# Designing a helical minibinder against RecX

The site on RecX from Lampropedia hyalina poses a problem of mixed chemistry. Its largely helical surface sets arginines and lysines beside exposed leucine, methionine and alanine, so a binder must cover nonpolar patches without leaving the neighboring charges buried and unpaired.

Target sequence: MVNGPSRSGRSPLSLMGMALQYLARREYGREELRRKLLSLPVAGAVDAAGEESDAKEAEVDAVLERLEQRGLLSDARAAASVLRQKSPRWGQARLRQTLLAKGMDREAVQEALTPLQETELERARQVWQGKFGSPVSESDDAETPAERAKRRARQMRFLLSRGFSTDVAHRVVQHPSGDDD

Starting 94-residue binder: SSEEKEKKIREKGKKLHKELEEIAELVSEFLKNPSSEKKERILRLIEELKDKYIDLLLEAFLAGISKKFLDALYDIVMEATFEMDAYEELVRAR

Folding the sequences together gives this model.
């Protein structure tokens, strides 16, 4: 039922219909979509009693179950989508937090992130290059040691804020080209 | 001593946590009665506090304190910055 006929109360805005609209835009985790549907002012799960939070939760859970059974809702696809999109720019800590905030299981999150641990240094170098690797400074002037320390601290702050580990961030700032031996 | 350096870093961390609690209160007040002045103040304080947290982590790393302590501090600092990211989102939405 599409929103627009205006002939009846809540019938045009079903929870299933709203869920399908959200999923048409992007992948969602089950808990993430559950929270979004529960936050709606009411769509087909309302009665006027004000005591229907349990009934709404049951209807939302039934919608989620049907979507999962149809393959339209998948935590694995939502996680893969986030990691594909964000892993070029974020370190492990931030990726982990993002997946957990979507309500994904801690053990599944750790398993999904394990392969990315091996690429964290390379990803940090790419992030560093995109932010600080200007095409040549025309600078012929050498930095003083104090100026270098200040620059490296600023670069460390940036990489740490993106969720890279201290060891990874330090290695990148010290050896941005990757040739540190 | 390494225990003395860890103690100093803990004290600095407690001070930063109090600043974070103060920001949380400012965000709560802002959501009740928004203004552009409060918004700018909160965003500036967040940026400054994020820098202080990261600087504390850098201080601990450069001081060579134990890996166990550094790992714990890293988690605290990352959680604080993620909390402040959430506050920024709330404040900018208004």
């Amino acid at each position: 039922m599409v929103n627009g006929p205006s002939r009846s109360g809540r019938s045009p805005l079903s929870l299933m219909g709203m869920a399908l609209q959200y999923l048409a835009r992007r992948e969602y985790g089950r808990e993430e979509l559950r929270r979004k549907l529960l936050s709606l002012p009411v769509a087909g799960a309302v009665d006027a009693a004000g005591e229907e939070s349990d009934a709404k939760e049951a209807e939302v859970d039934a919608v989620l179950e049907r979507l999962e059974q149809r393959g339209l809702l998948s935590d694995a696809r939502a996680a893969a989508s986030v990691l594909r999109q964000k892993s070029p720019r974020w370190g492990q800590a931030r990726l982990r937090q993002t997946l957990l905030a979507k309500g994904m299981d801690r053990e599944a999150v750790q398993e999904a992130l394990t392969p990315l641990q091996e690429t964290e240094l390379e990803r940090a170098r790419q992030v560093w290059q995109g932010k600080f690797g200007s095409p040549v400074s025309e600078s012929d002037d050498a930095e003083t040691p104090a100026e270098r320390a200040k620059r490296r601290a600023r670069q460390m702050r940036f990489l740490l804020s993106r969720g890279f580990s201290t060891d990874v961030a330090h290695r990148v700032v010290q050896h941005p080209s990757g040739d540190d031996d | 001593s390494s225990e003395e350096k860890e103690k100093k870093i803990r004290e600095k961390g407690k001070k930063l946590h109090k600043e974070l609690e103060e920001i949380a209160e400012l965000v709560s007040e802002f959501l009740k009665n928004p203004s552009s002045e409060k918004k700018e103040r909160i965003l500036r304080l967040i940026e400054e506090l994020k820098d202080k947290y990261i600087d504390l982590l850098l201080e601990a790393f450069l001081a060579g304190i134990s890996k166990k302590f550094l790992d714990a501090l890293y988690d605290i600092v990352m959680e604080a910055t993620f909390e402040m990211d959430a506050y920024e989102e709330l404040v900018r939405a208004r």

All structures and binding effects here are computed, and none comes from a laboratory measurement.

In the starting model, binder helix 2 lays Ile54, Leu57, Leu58 and Phe61 along the target stretch from Met156 to His170, and its Asp55 pairs with target Arg157. On binder helix 3, Tyr74 hydrogen-bonds to the target loop at Gly163 and Phe164, while Phe82 and Asp85 meet target Arg94. Each variant is compared with its parent, the best design up to that point.

## D75E

The D75E change is predicted to be neutral for binding. Neither aspartate nor the longer glutamate finds a steady target partner from this helix 3 position, and the parent stays.

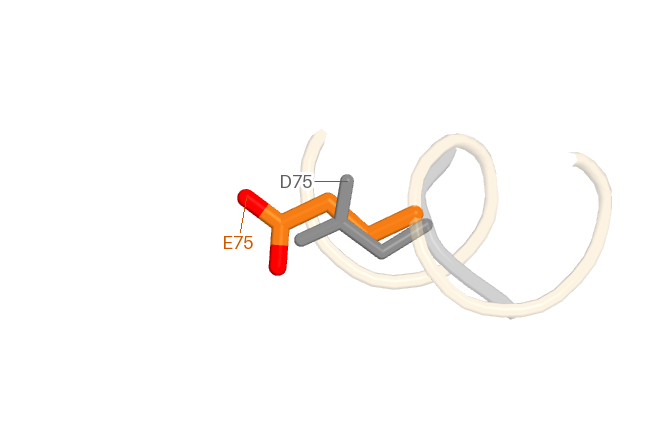
D75E, with the old side chain gray and the new one orange; target residues, blue in these close-ups, are too distant to appear. In every panel, a dashed line is a polar contact in that particular model; the text counts only contacts that most of the models share.

## F82A

The short version for F82A: likely better binding. The helix 3 phenylalanine lies against target Ala93, Arg94 and Gln97, whereas alanine touches only Gln97. Elsewhere, binder Met78 reaches target Arg94, and binder Lys67 forms a salt bridge with target Asp167. Removing the ring may let the helix settle more comfortably. This variant becomes the parent.

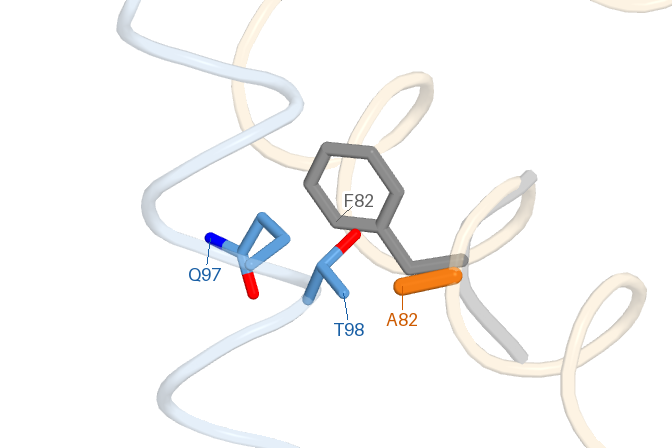
F82A near target Gln97 and Thr98, with the old binder overlaid on the new pose.

## T81S and A82F

Here T81S with A82F lowers predicted binding. Serine gives up threonine's faint contact with target Arg94, and the restored ring meets Arg94 and Gln97. The new contacts of binder Met78 and Lys67 disappear again, which suggests that the ring is the main obstacle. Neither mutation is kept.

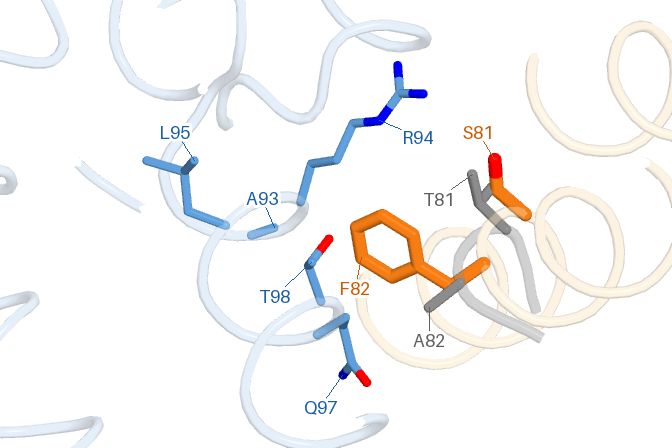
T81S and A82F beside target Ala93, Arg94, Leu95, Gln97 and Thr98.

## E29D, K32E and D51N

Predicted affinity class for E29D, K32E and D51N: unaltered. Binder positions 29 and 32, on helix 1, have no steady target contact before or after. On helix 2, Asn51 gains hydrogen bonding to target Arg157 without evident benefit, so the parent stays.

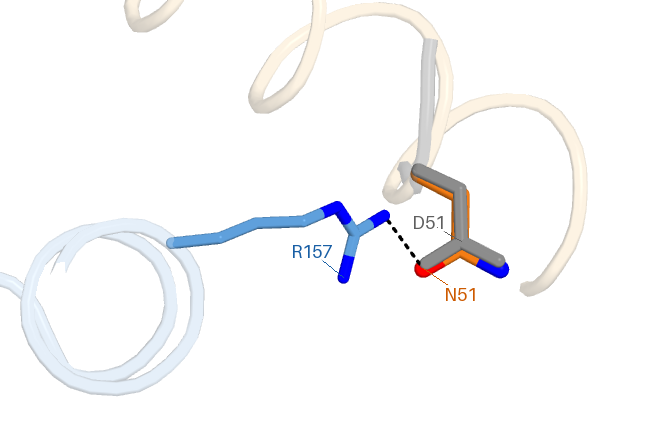
D51N next to target Arg157.

## K50Q and L90V

Modelled affinity after K50Q and L90V stands level with that of the parent. Glutamine removes a positive charge from binder helix 2 near target Arg94, and valine loses leucine's glancing contact with target Ser39. Both positions appear peripheral, and neither mutation is kept.

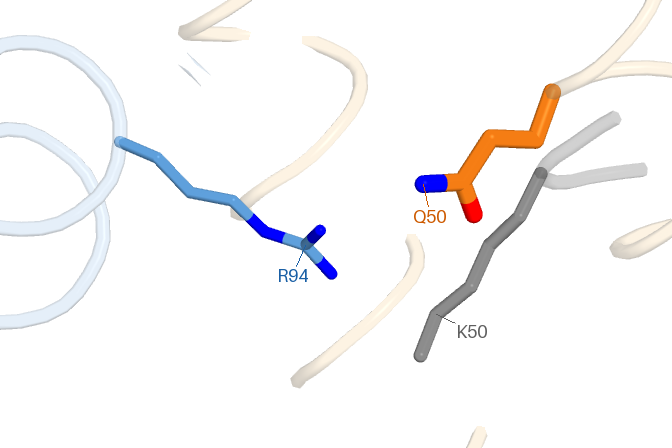
K50Q next to target Arg94.

## D55R, L57Q and E79D

The D55R, L57Q and E79D changes are predicted to hurt binding badly. Binder Arg55 puts a like charge beside target Arg157, where aspartate made a salt bridge. Binder Gln57 only grazes target Leu160, which leucine covered, while binder Asp79 gains a hydrogen bond to target Gln97. Charge repulsion is a plausible cause, though it is not tested alone. The set is dropped.

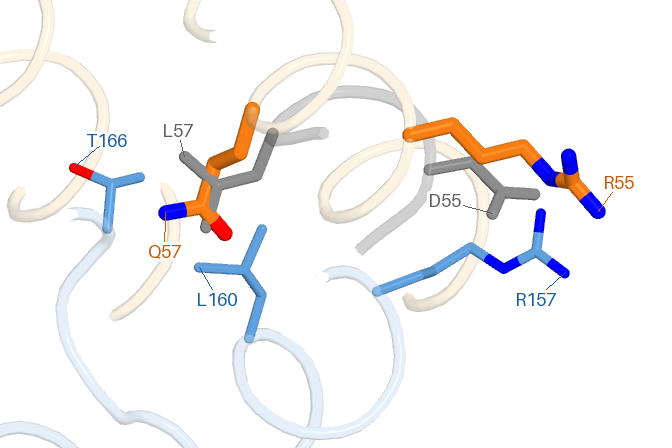
D55R and L57Q with target Arg157, Leu160 and Thr166.

## I54T and F61I

The short version for I54T with F61I: likely worse binding. Binder Thr54 loses isoleucine's contact with target Leu160. Phe61 spans target Met156, Thr166 and His170, but the shorter isoleucine merely skims that surface. Thinner nonpolar coverage by helix 2 probably explains the decline, and the parent stays.

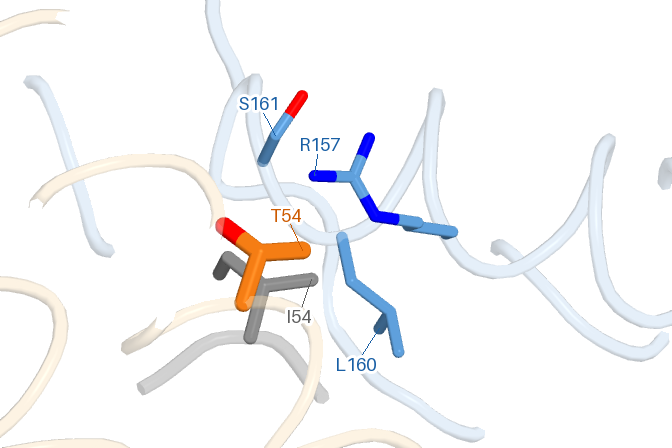
I54T beside target Arg157, Leu160 and Ser161.

## I54K and E89F

Here I54K with E89F lowers computed binding, and the binder adopts another pose. Its Lys54 holds no steady contact, perhaps because a positive charge suits the target's Arg157 and Leu160 patch poorly. Binder Phe89 trades glutamate's salt bridge with target Arg26 for contact along Ala24 to Glu27. Both mutations are discarded.

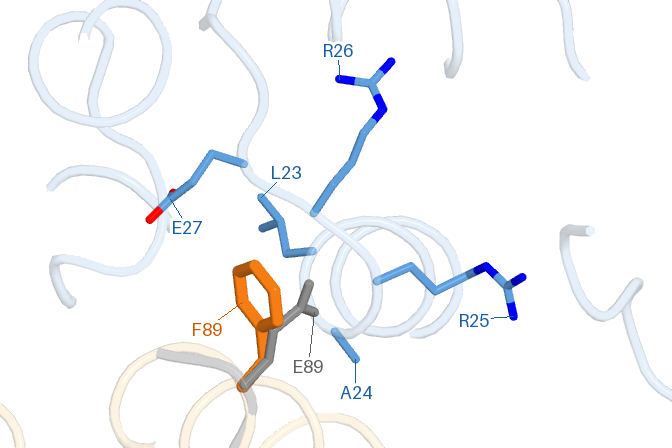
E89F near target Leu23 to Glu27, with the old binder overlaid on the new pose.

## L58G, D85E and A93R

Predicted affinity class for L58G, D85E and A93R: severely compromised. The model cannot place this binder reliably, so its contacts are unknown. In the parent, Leu58 rests on target Ala153, Met156 and Arg157, Asp85 pairs with target Arg94, and binder Ala93 grazes target Lys36. Glycine removes a nonpolar side chain and tends to weaken helices, making it a reasonable suspect. The parent stays.

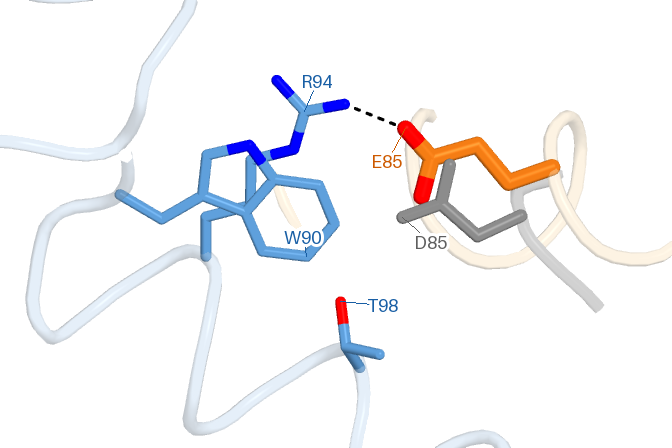
D85E with target Trp90, Arg94 and Thr98.

## I54T, D55H and R94K

Expected affinity after I54T, D55H and R94K stands below that of the parent. Binder Thr54 retains only target Ser161, again losing Leu160, and His55 replaces the salt bridge to target Arg157 with a hydrogen bond. The binder's last residue, now Lys94, loses a faint contact with target Pro41. The helix 2 losses seem the likelier cause, and the set is dropped.

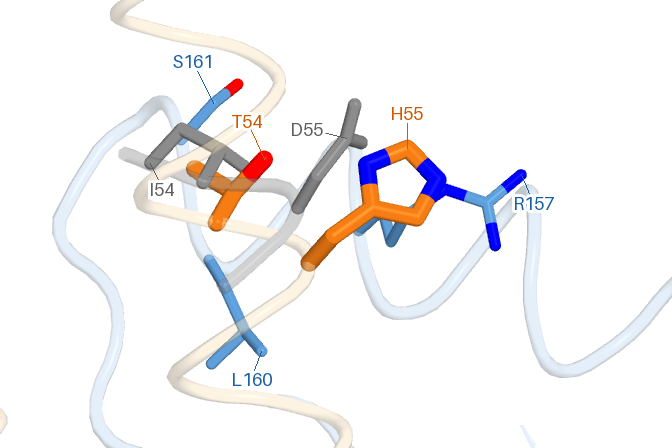
I54T and D55H beside target Arg157, Leu160 and Ser161.

## D75E and E79K

The D75E and E79K changes are predicted to help binding. Binder Glu75 now forms a salt bridge with target Arg96 and a hydrogen bond with Gln97. Binder Lys79 lies against Gln97, which glutamate only brushed. D75E made no apparent difference in the starting design, so its new contacts may depend on Lys79, on Ala82 or on both. The pair is carried forward.

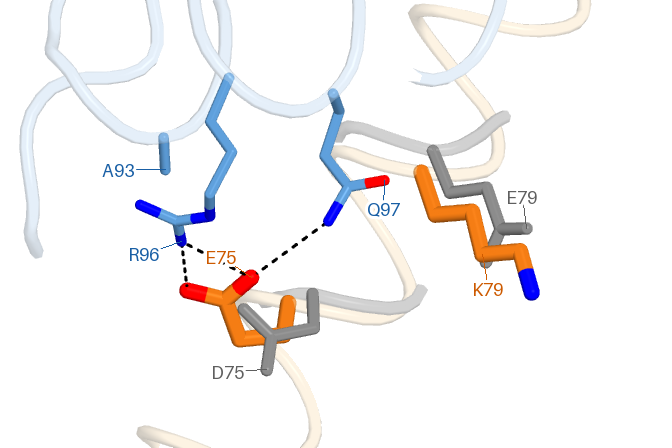
D75E and E79K with target Ala93, Arg96 and Gln97.

## D51T, K67N and A82K

The short version for D51T, K67N and A82K: likely much worse binding. In this parent, Asp51 pairs with target Arg157, Lys67 pairs with target Asp167, and Ala82 touches target Gln97. All these contacts vanish as the binder moves to another pose, with its Asn67 at target Gln69 and Arg70. Lost charge pairing and bulk at binder position 82 could each contribute. The parent stays.

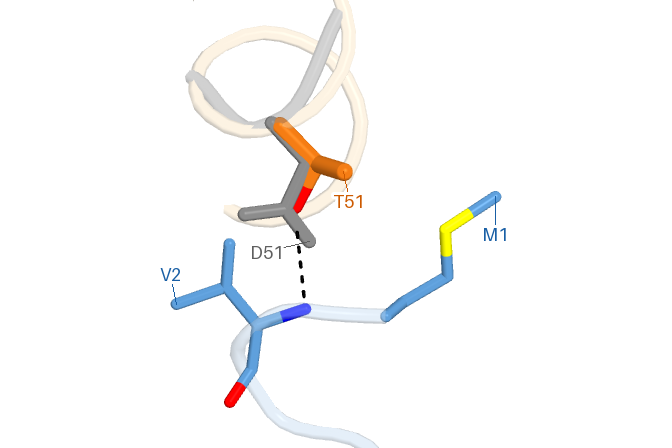
D51T near target Met1 and Val2, with the old binder overlaid on the new pose.

## F61P and T81A

Here F61P with T81A lowers predicted binding. Proline gives up the ring's contacts with target Met156 and His170 and may also distort binder helix 2. Alanine loses threonine's contact with target Arg94. Neither mutation is kept.

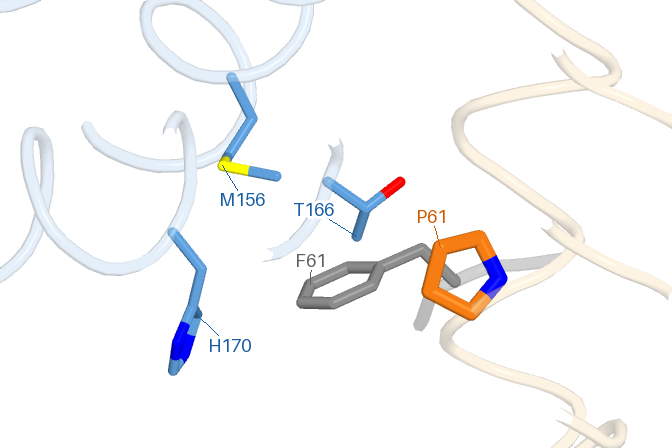
F61P beside target Met156, Thr166 and His170.

## L57Q and R94K

Predicted affinity class for L57Q with R94K: unaltered. Binder Gln57 still lies against target Leu160, and the binder's terminal residue only skims the target around Pro41, whether arginine or lysine. This tolerance suggests that these mutations were not the main trouble in the earlier variants carrying D55R or D55H. The parent stays.

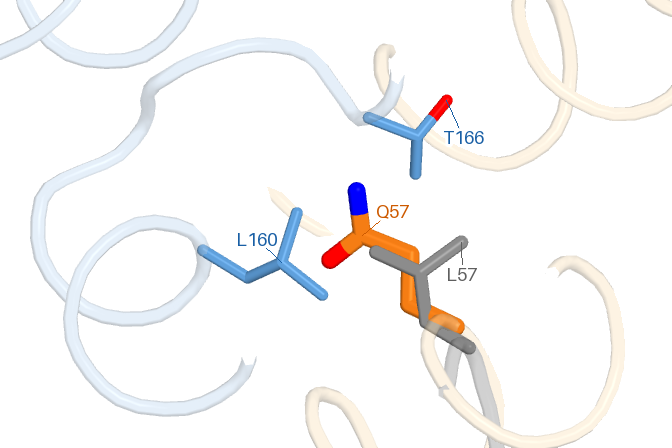
L57Q with target Leu160 and Thr166.

## L58K, F61M and E89D

Modelled affinity after L58K, F61M and E89D stands far below that of the parent, and no dependable pose emerges. Lysine introduces a positive charge where binder Leu58 meets target Met156 and Arg157, a plausible mismatch. The variant also replaces the Phe61 ring and shortens binder Glu89, which pairs with target Arg26 and Lys102. The set is discarded.

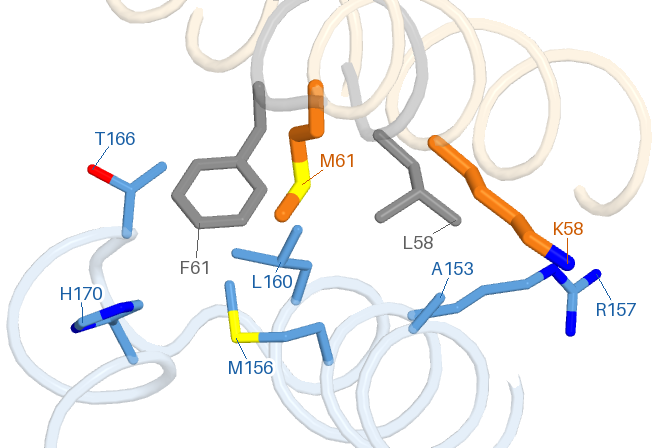
L58K and F61M among target Ala153, Met156, Arg157, Leu160, Thr166 and His170.

## L58F, F61M and L70Q

The L58F, F61M and L70Q changes are predicted to be neutral for binding. Binder Phe58 covers target Ala153 and Met156, Met61 shifts to target Leu160, and Gln70 loses leucine's contact with target Thr166. The patch seems to accept different nonpolar shapes, which points toward L58K or E89D as the trouble in the preceding variant. The parent stays.

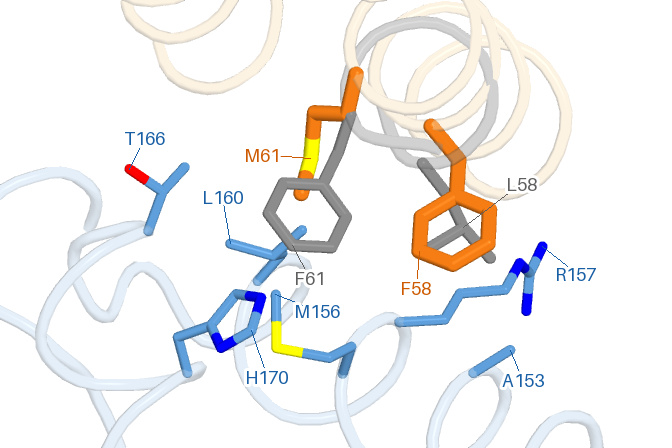
L58F and F61M among target Ala153, Met156, Arg157, Leu160, Thr166 and His170.

## D51Q, Y74A and A86Q

The short version for D51Q, Y74A and A86Q: likely better binding. Binder Gln51 hydrogen-bonds to target Arg157 in place of a salt bridge. Ala74 gives up tyrosine's hydrogen bonds to the target backbone from Gly163 to Ser165. On helix 3, Gln86 hydrogen-bonds to target Arg35 and the Ala101 backbone, where alanine had no steady partner.

Binder Phe61 and Glu75 also gain contact with target Thr166 and Ala93, respectively. New polar contacts and a better seating may outweigh the lost tyrosine, but the individual effects cannot be separated. All three mutations are kept.

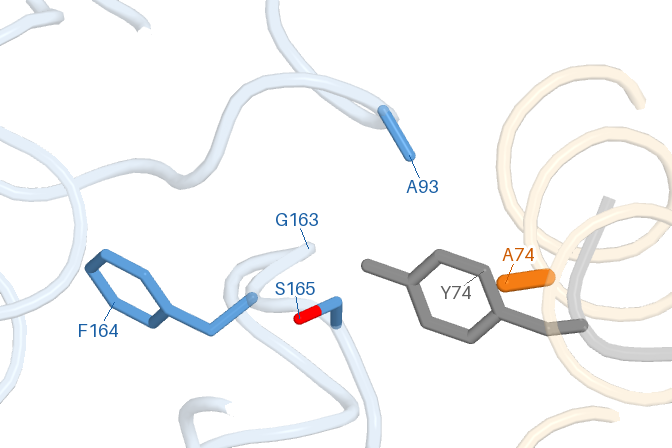
Y74A beside target Ala93, Gly163, Phe164 and Ser165.

## The final design

The best design carries D51Q, Y74A, D75E, E79K, F82A and A86Q. It is predicted to bind far better than the start, with a confidently modelled interface.

Final sequence: SSEEKEKKIREKGKKLHKELEEIAELVSEFLKNPSSEKKERILRLIEELKQKYIDLLLEAFLAGISKKFLDALAEIVMKATAEMDQYEELVRAR

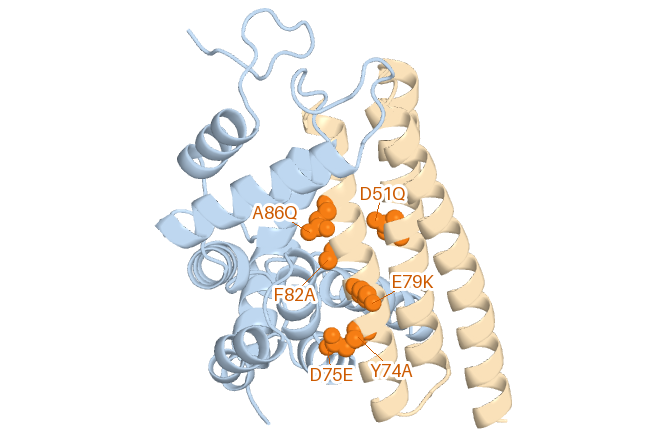
The final complex, with the target pale blue, the binder pale orange and side chains that differ from the start as orange spheres.

## What RecX wants from a binder

On binder helix 2, the predictions favor sizeable nonpolar side chains at positions 54, 58 and 61, covering the target around Met156, Leu160 and Thr166. They also favor Asp55 opposite target Arg157. Binder positions 51 and 57 appear more forgiving and can take glutamine.

On binder helix 3, the clearest preference is for alanine over phenylalanine at position 82, opposite target Gln97, with Met78 lying across the neighboring surface. The favored design pairs binder Glu75, Asp85 and Glu89 with target Arg96, Arg94 and Arg26, respectively. It also places Lys79 against target Gln97 and Gln86 by target Arg35, and it manages without Tyr74.

Most mutations were tried in combination, so the cautions are inferences. The predictions disfavor positive charges at binder positions 54, 55 and 58, threonine at 54, glycine or proline on the contact face of helix 2, and bulky side chains at 82.